User: The target is a DUF2513 domain-containing protein from Weissella, possibly just one domain of it, and the binder is a nanobody.

Target sequence: MKLDYNYLRDVMIAIEAAERRVTTRLRIDGLIQSSPTLQKHSLEETYFVLTQLEDAKLADVVTSAAMDADIGQLTFAGNEFLNNIRSDKVWKSVLTKVAKTAGSASLTIVANLAQLEMSKRLGLN

Starting nanobody: QVQLQQSGGGLVQAGGSLRLSCAASGRTSSISQMGWFRQAPGKEREFVGGIRLRFNFTTYADSVRGRFTISRDDAKATVYLQMNSLKPEDTAVYYCATSSSRKVRLFEEDVDIWGQGTQVTVSS

Co-folded model of the target and the binder:
Amino acid sequence: MKLDYNYLRDVMIAIEAAERRVTTRLRIDGLIQSSPTLQKHSLEETYFVLTQLEDAKLADVVTSAAMDADIGQLTFAGNEFLNNIRSDKVWKSVLTKVAKTAGSASLTIVANLAQLEMSKRLGLN
Amino acid sequence: QVQLQQSGGGLVQAGGSLRLSCAASGRTSSISQMGWFRQAPGKEREFVGGIRLRFNFTTYADSVRGRFTISRDDAKATVYLQMNSLKPEDTAVYYCATSSSRKVRLFEEDVDIWGQGTQVTVSS
């Protein structure tokens, strides 16, 4: 399954926005129930994004083979990444650069590009 | 074509239970989701609950979560709505629905085939 970077951002926003105590963990059905955006996507697509967030250590997620997940909070790295890509202007610029230069890039490369783009817009480089 | 046959329903006192059935026939291989909507007199039709047939993933409206349960019988292409702890506000015509949509939740705009409806009346 191909990673949709825009939907990855939507899932990160849903994890951040889910109303709960900091120590409370969600199941995948609870996350989907809390977000109208996620309800319009397939279960397979949401599960795939969660596996990518887990592997990239952007969220405290444990996925299982039964199409389920145990979902904590965004990690420190996840929060930093989301803060850089929350702006559509930054995000669109990053994804356009990736598409024009290489056609695709690793999530690590995308995160680094987002940090650089945000720094540029704030006048730090 | 797909056809839906609903059964169950009727009159029950508050706190009671009812079980609705929805049997699909015809070209059922295209069905990805089945579920129920309901319409009370003078109100808009609203989502009650649904099930994705491949994964048995269920979703419920907040007003019924914990009281209503959807199950299925793969051999019969039939889904069931078990309604427990019924309240007068659950009184409505209940419609079974199917969809080929891949969305995790069943939305009214994605319904392909509607059942004929069955009346559920909950007296106080």

Where is the site?

Expert: It spans helical target residues, including D29, I32, Q33, Q39, K40, L43 and E44, and the loop residues H41, S42 and M67. In the nanobody's CDR2, F55 rests against target L43 and M67, and F57 against D29, I32 and L43. CDR3 runs along target Q39 to H41, while framework R65 hydrogen bonds to target Q33. Numbering is sequential along each chain, not an antibody scheme.

All the structures and effects here are computed from a model of the interface, and none is measured. Edits are always to the nanobody, and each variant is compared with the parent sequence, meaning the best design so far.

User: What does Q33S/R52T/N56S do?

Expert: Predicted binding is greatly reduced, and the model cannot place the nanobody reliably. Neither binder Q33 in CDR1 nor R52 and N56 in CDR2 holds a steady contact in the parent, so contacts do not explain the loss.

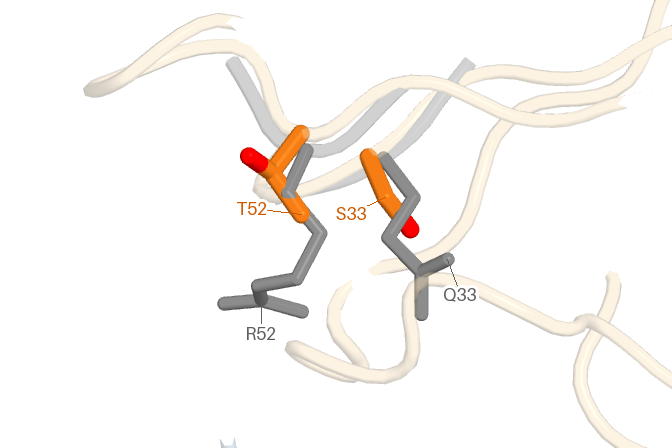
R52T and Q33S laid onto the parent's pose, with old side chains gray, new ones orange and no target residue (blue in these close-ups) near enough to draw. Each close-up shows one of several predicted models, with close polar atoms joined by dashes; the description keeps to bonds found in a majority of the models.

User: And F57R/F107R?

Expert: That is a large predicted loss, with no dependable pose. Binder F57 covers target I32 and L43, and F107 in CDR3 lies against Q39 and K40. Arginine may suit a hydrophobic patch or a neighboring lysine poorly, but the two edits cannot be separated.

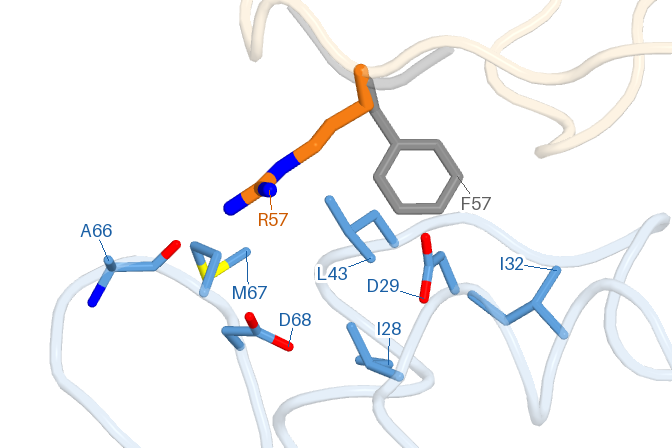
F57R laid onto the parent's pose, near target D29, I32, L43 and M67.

User: How does R102Q/V104Q fare in CDR3?

Expert: Predicted binding drops sharply, and the pose becomes uncertain. Binder R102 only grazes the target, but V104 sits against I32 and Q39 and pairs its backbone with H41. Glutamine may be too long for that space, though the edit at 102 could also contribute.

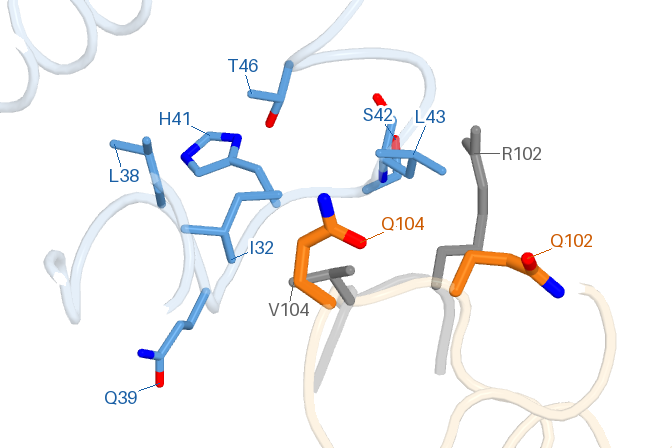
V104Q and R102Q, with target I32, Q39, H41 and L43.

User: What about F57M/R102H?

Expert: Predicted binding is much reduced, with no reliable placement. Methionine keeps position 57 hydrophobic but lacks the flat ring that meets target D29, I32 and L43. Shape may therefore matter, although R102H is an equally untested part of this pair.

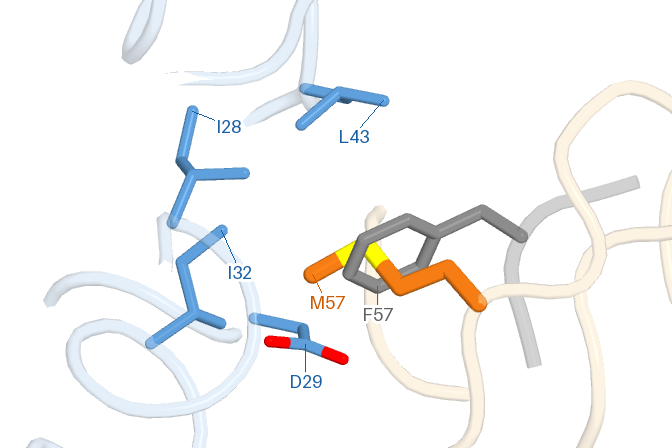
F57M, with target I28, D29, I32 and L43.

User: What happens with F55Y/F57S/F107G?

Expert: A large predicted loss follows, and the complex is poorly defined. The variant removes the rings at 57 and 107 and adds a hydroxyl to the one facing target L43 and M67. Lost packing is a plausible cause, but no single edit can be blamed.

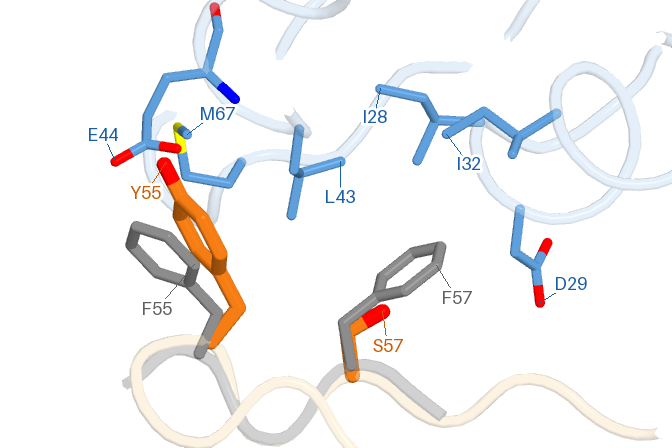
F55Y and F57S laid onto the parent's pose, near target D29, I32, L43 and M67.

User: And V104T by itself?

Expert: Predicted binding is reduced. Threonine keeps valine's contact with target I32 and its backbone pairing with H41, while trading packing on Q39 for S42 and L43. It also adds hydrogen bonds to the backbone of Q39 and H41. These contacts do not explain the loss, though burying a hydroxyl may cost more than its bonds repay.

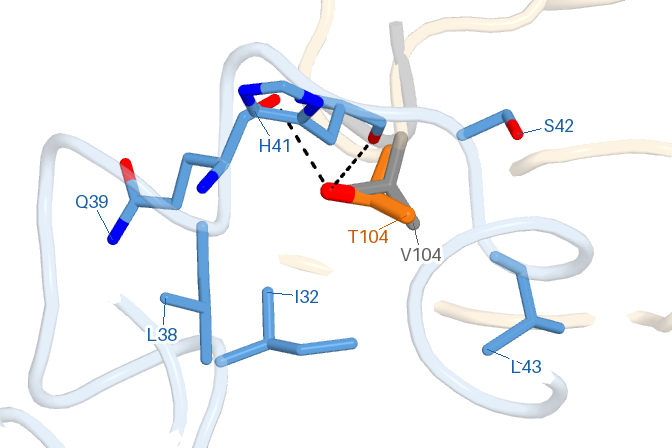
V104T, with target I32, Q39, H41, S42 and L43.

User: What comes of R102N/V104P?

Expert: The predicted loss is large, and no trustworthy pose emerges. Proline has no backbone NH and restricts the loop, so it could disrupt the pairing of binder 104 with target H41. The share due to R102N is unknown.

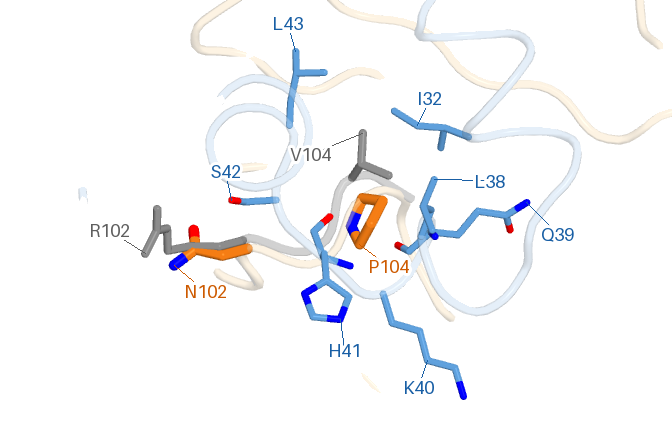
V104P and R102N laid onto the parent's pose, near target I32, Q39, K40 and H41.

User: How about R52Y/V104T?

Expert: Predicted binding is improved, and this becomes the parent sequence. Binder T104 makes the same contacts as it does in the single variant, which loses ground, so the comparison credits R52Y, at least alongside threonine. Tyrosine just brushes target E44, where arginine has no steady contact. So light a touch hardly explains the gain, and the ring may also help shape the loops.

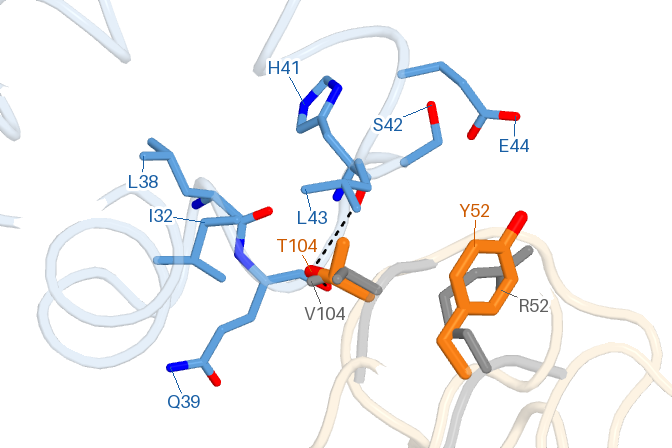
V104T and R52Y, with target I32, Q39, H41, L43 and E44.

User: What does Q33T do to this parent?

Expert: Predicted binding is greatly reduced, leaving the pose unresolved. Binder Q33 has no steady contact to lose, so any effect is presumably indirect.

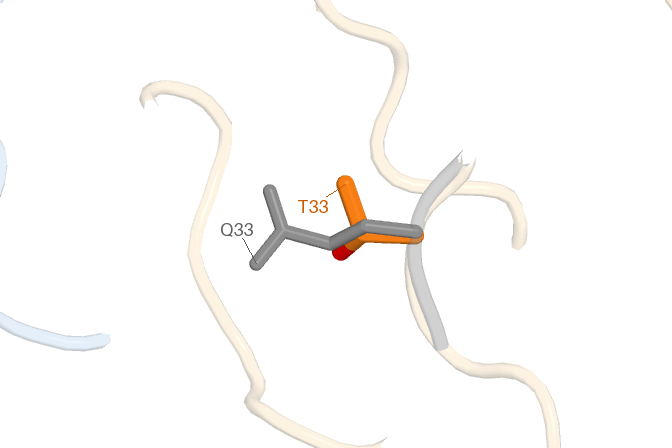
Q33T laid onto the parent's pose, with no target residue close enough to draw.

User: And R102Y/K103G/T104F?

Expert: It gives a large predicted loss, with no settled placement. Besides replacing the lightly touching R102, it strips the side chain that binder K103 lays against target K40. Phenylalanine at 104 also cannot reproduce threonine's side-chain hydrogen bonds to the target backbone. Any of these could matter.

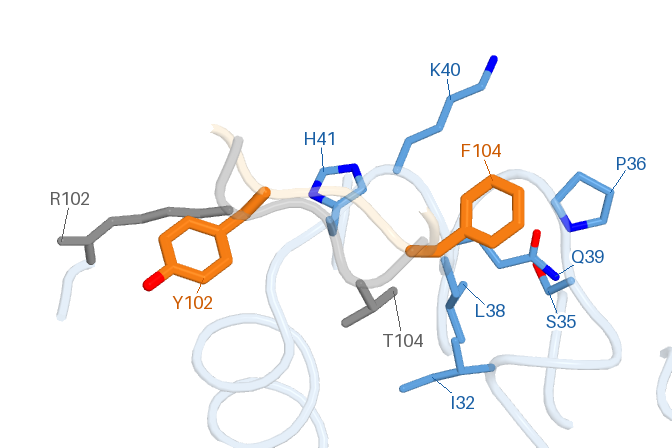
T104F and R102Y laid onto the parent's pose, near target I32, L38, Q39, K40 and H41.

User: How does Y52F/F55L/T104E compare?

Expert: Predicted binding falls steeply, and the model is unsure where the nanobody sits. Position 52 loses its hydroxyl near target E44, and 55 loses its ring against L43, E44 and M67. Glutamate at 104 would bring a negative charge close to backbone carbonyls, a likely mismatch that this variant does not isolate.

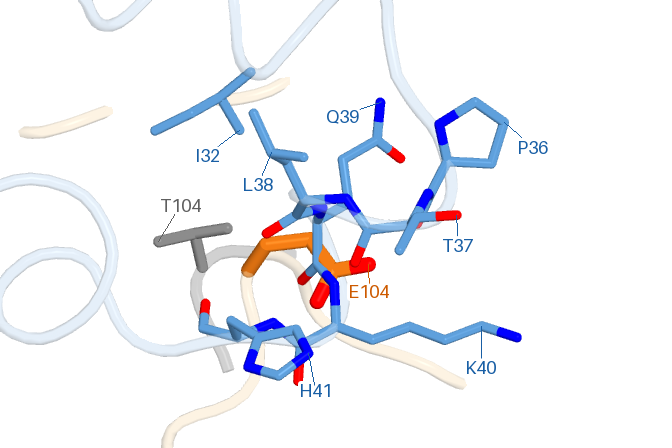
T104E laid onto the parent's pose, near target I32, L38, Q39 and H41.

User: What about F57A?

Expert: Predicted binding is strongly reduced, with no credible pose. Here a single edit is responsible. Alanine is too small to replace the ring over target D29, I32 and L43, which suggests that this packing anchors CDR2.

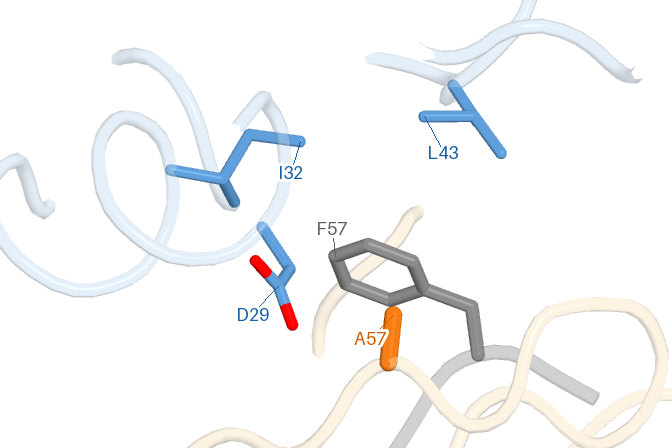
F57A, with target D29, I32 and L43.

User: What is the effect of T104L/R105L/F107L?

Expert: The result is a large predicted loss and an uncertain complex. In the parent, binder T104 hydrogen bonds to the target backbone, R105 pairs with and leans on Q39, and F107 covers Q39 and K40. Leucines could keep the backbone pairing in principle, but may fit this largely polar stretch poorly.

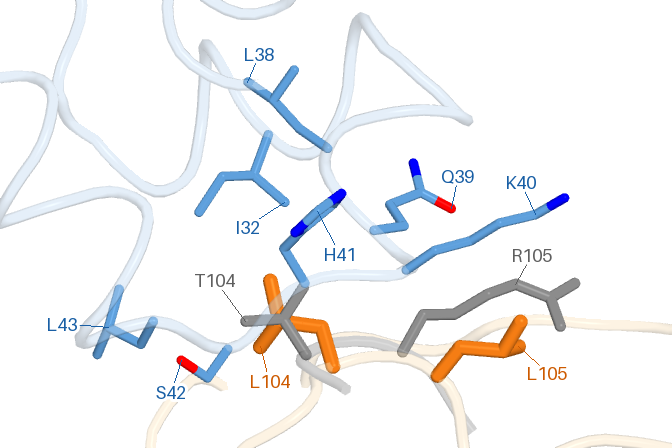
T104L and R105L, with target I32, Q39, K40, H41 and L43.

User: And R54K/F55H/T104N?

Expert: This is a predicted gain, and all three edits pass into the parent sequence. In CDR2, K54 preserves arginine's salt bridge with target E44, while H55 keeps L43 but gives up phenylalanine's packing on E44 and M67.

Binder N104 retains the backbone pairing with target Q39 and H41 and the packing on I32. It now hydrogen bonds to the backbone of L38, H41 and L43 and to T46. A short amide that both donates and accepts seems well suited to this pocket, though the gain belongs to the three edits together.

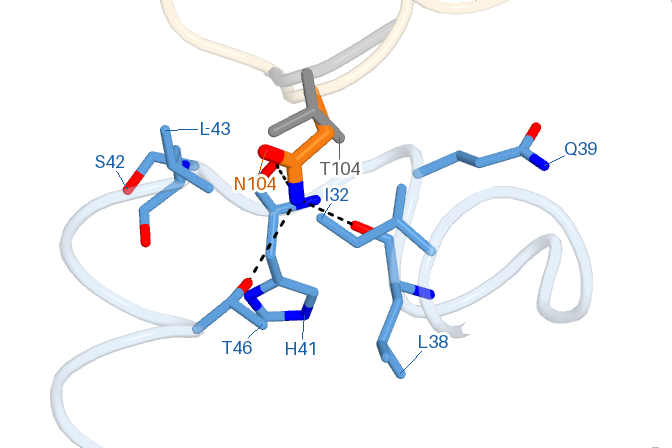
T104N, with target I32, L38, Q39, H41, L43 and T46.

User: What does Q33T do in this background?

Expert: Predicted binding is improved, so T33 is carried forward. Like glutamine, it makes no steady target contact, but binder Y52 now packs against target L43 and E44 and hydrogen bonds to E44. Threonine may let the tyrosine settle into place. The same edit causes a large predicted loss before R54K/F55H/T104N, so its effect depends on the surrounding sequence.

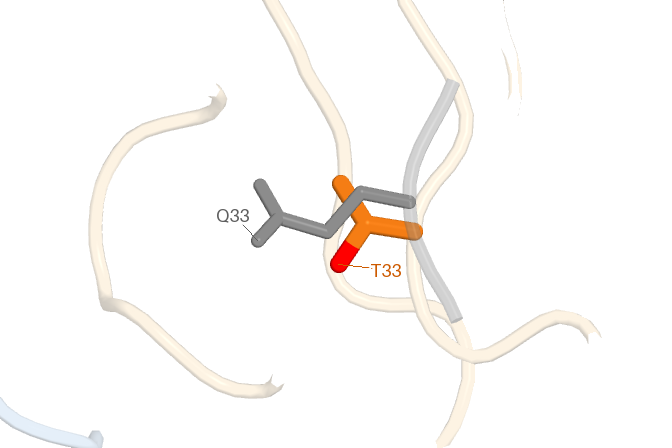
Q33T, with no target residue near enough to be shown.

User: How does Y52N/S100T/N104V turn out?

Expert: Predicted binding is far lower, and the placement is unreliable. Binder S100 in CDR3 has no steady contact, but the other edits remove the tyrosine against target L43 and E44 and the amide bonded within the pocket. Valine holds a pose in the starting design, so its return alone may not account for this.

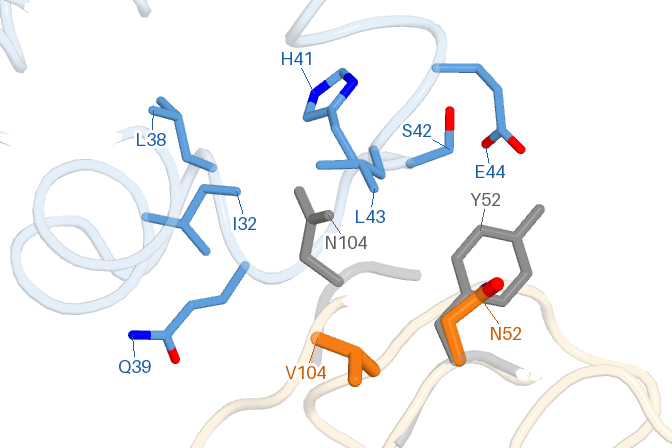
N104V and Y52N laid onto the parent's pose, near target I32, H41, L43 and E44.

User: And H55F/F57R/N104F?

Expert: The predicted loss is large, although a pose remains. Binder F55 packs on target L43, E44 and M67 but lacks the hydrogen bond to E44 that H55 makes in the current parent. R57 gives up I32 while gaining a salt bridge with D29 and hydrogen bonds to the backbone of A66 and M67. F104 keeps the backbone pairing and packs on D29, I32, Q39 and L43, but loses asparagine's side-chain bonds.

Elsewhere, binder K54 gains a salt bridge with E44 and T59 meets target Q33, while Y60, D62 and R65 lose contacts with that glutamine. The new interactions apparently do not make up for those lost.

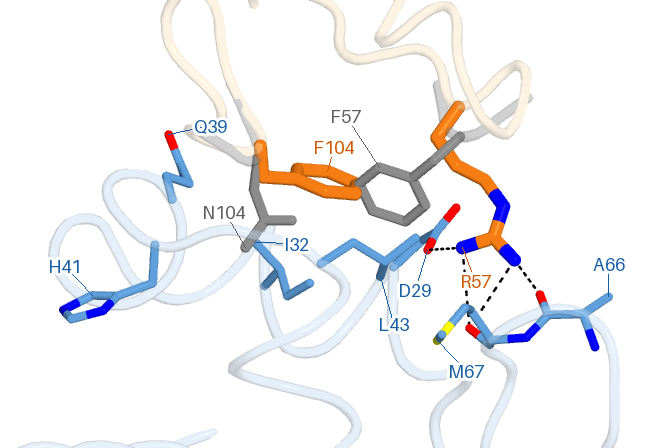
N104F and F57R, with target D29, I32, Q39, L43, A66 and M67.

User: Which design is best overall?

Expert: The one carrying Q33T/R52Y/R54K/F55H/V104N. Its predicted binding is greatly improved over the start, and its interface is modelled with confidence.

Final sequence: QVQLQQSGGGLVQAGGSLRLSCAASGRTSSISTMGWFRQAPGKEREFVGGIYLKHNFTTYADSVRGRFTISRDDAKATVYLQMNSLKPEDTAVYYCATSSSRKNRLFEEDVDIWGQGTQVTVSS

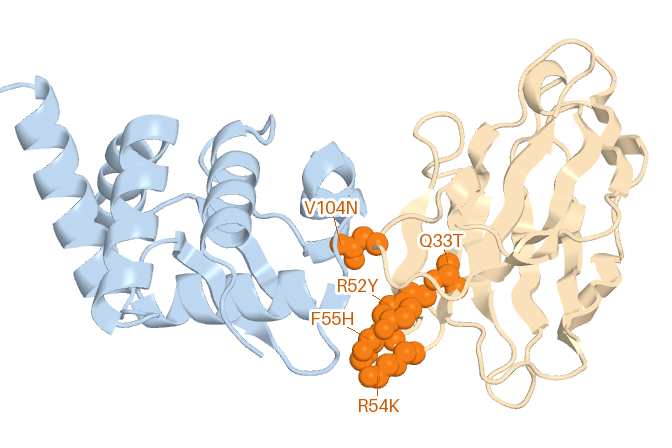
The whole final complex, with the target pale blue, the binder pale orange and side chains that differ from the start as orange spheres.

User: So what does this target want from a binder?

Expert: The predictions favor an aromatic ring at binder 57 over target I32 and L43, together with CDR3 backbone pairing from 104 and 105 to target Q39 and H41. At 104, the best design uses asparagine, whose short polar side chain reaches the target backbone and T46. Around target L43 and E44, it uses rings that can also hydrogen bond, Y52 and H55. Binder K103 and F107 cover target K40, with R105 and F107 against Q39, and framework Y60, D62 and R65 hold target Q33.

The predictions argue against shrinking F57. Variants with proline or longer, bulkier side chains at 104, or with R102 or F107 replaced, also fare badly, though always in combination with other edits. Extra hydrogen bonds or salt bridges do not guarantee a predicted gain, and a residue outside the interface needs judging in context: T33 is favored only in the background carrying K54, H55 and N104.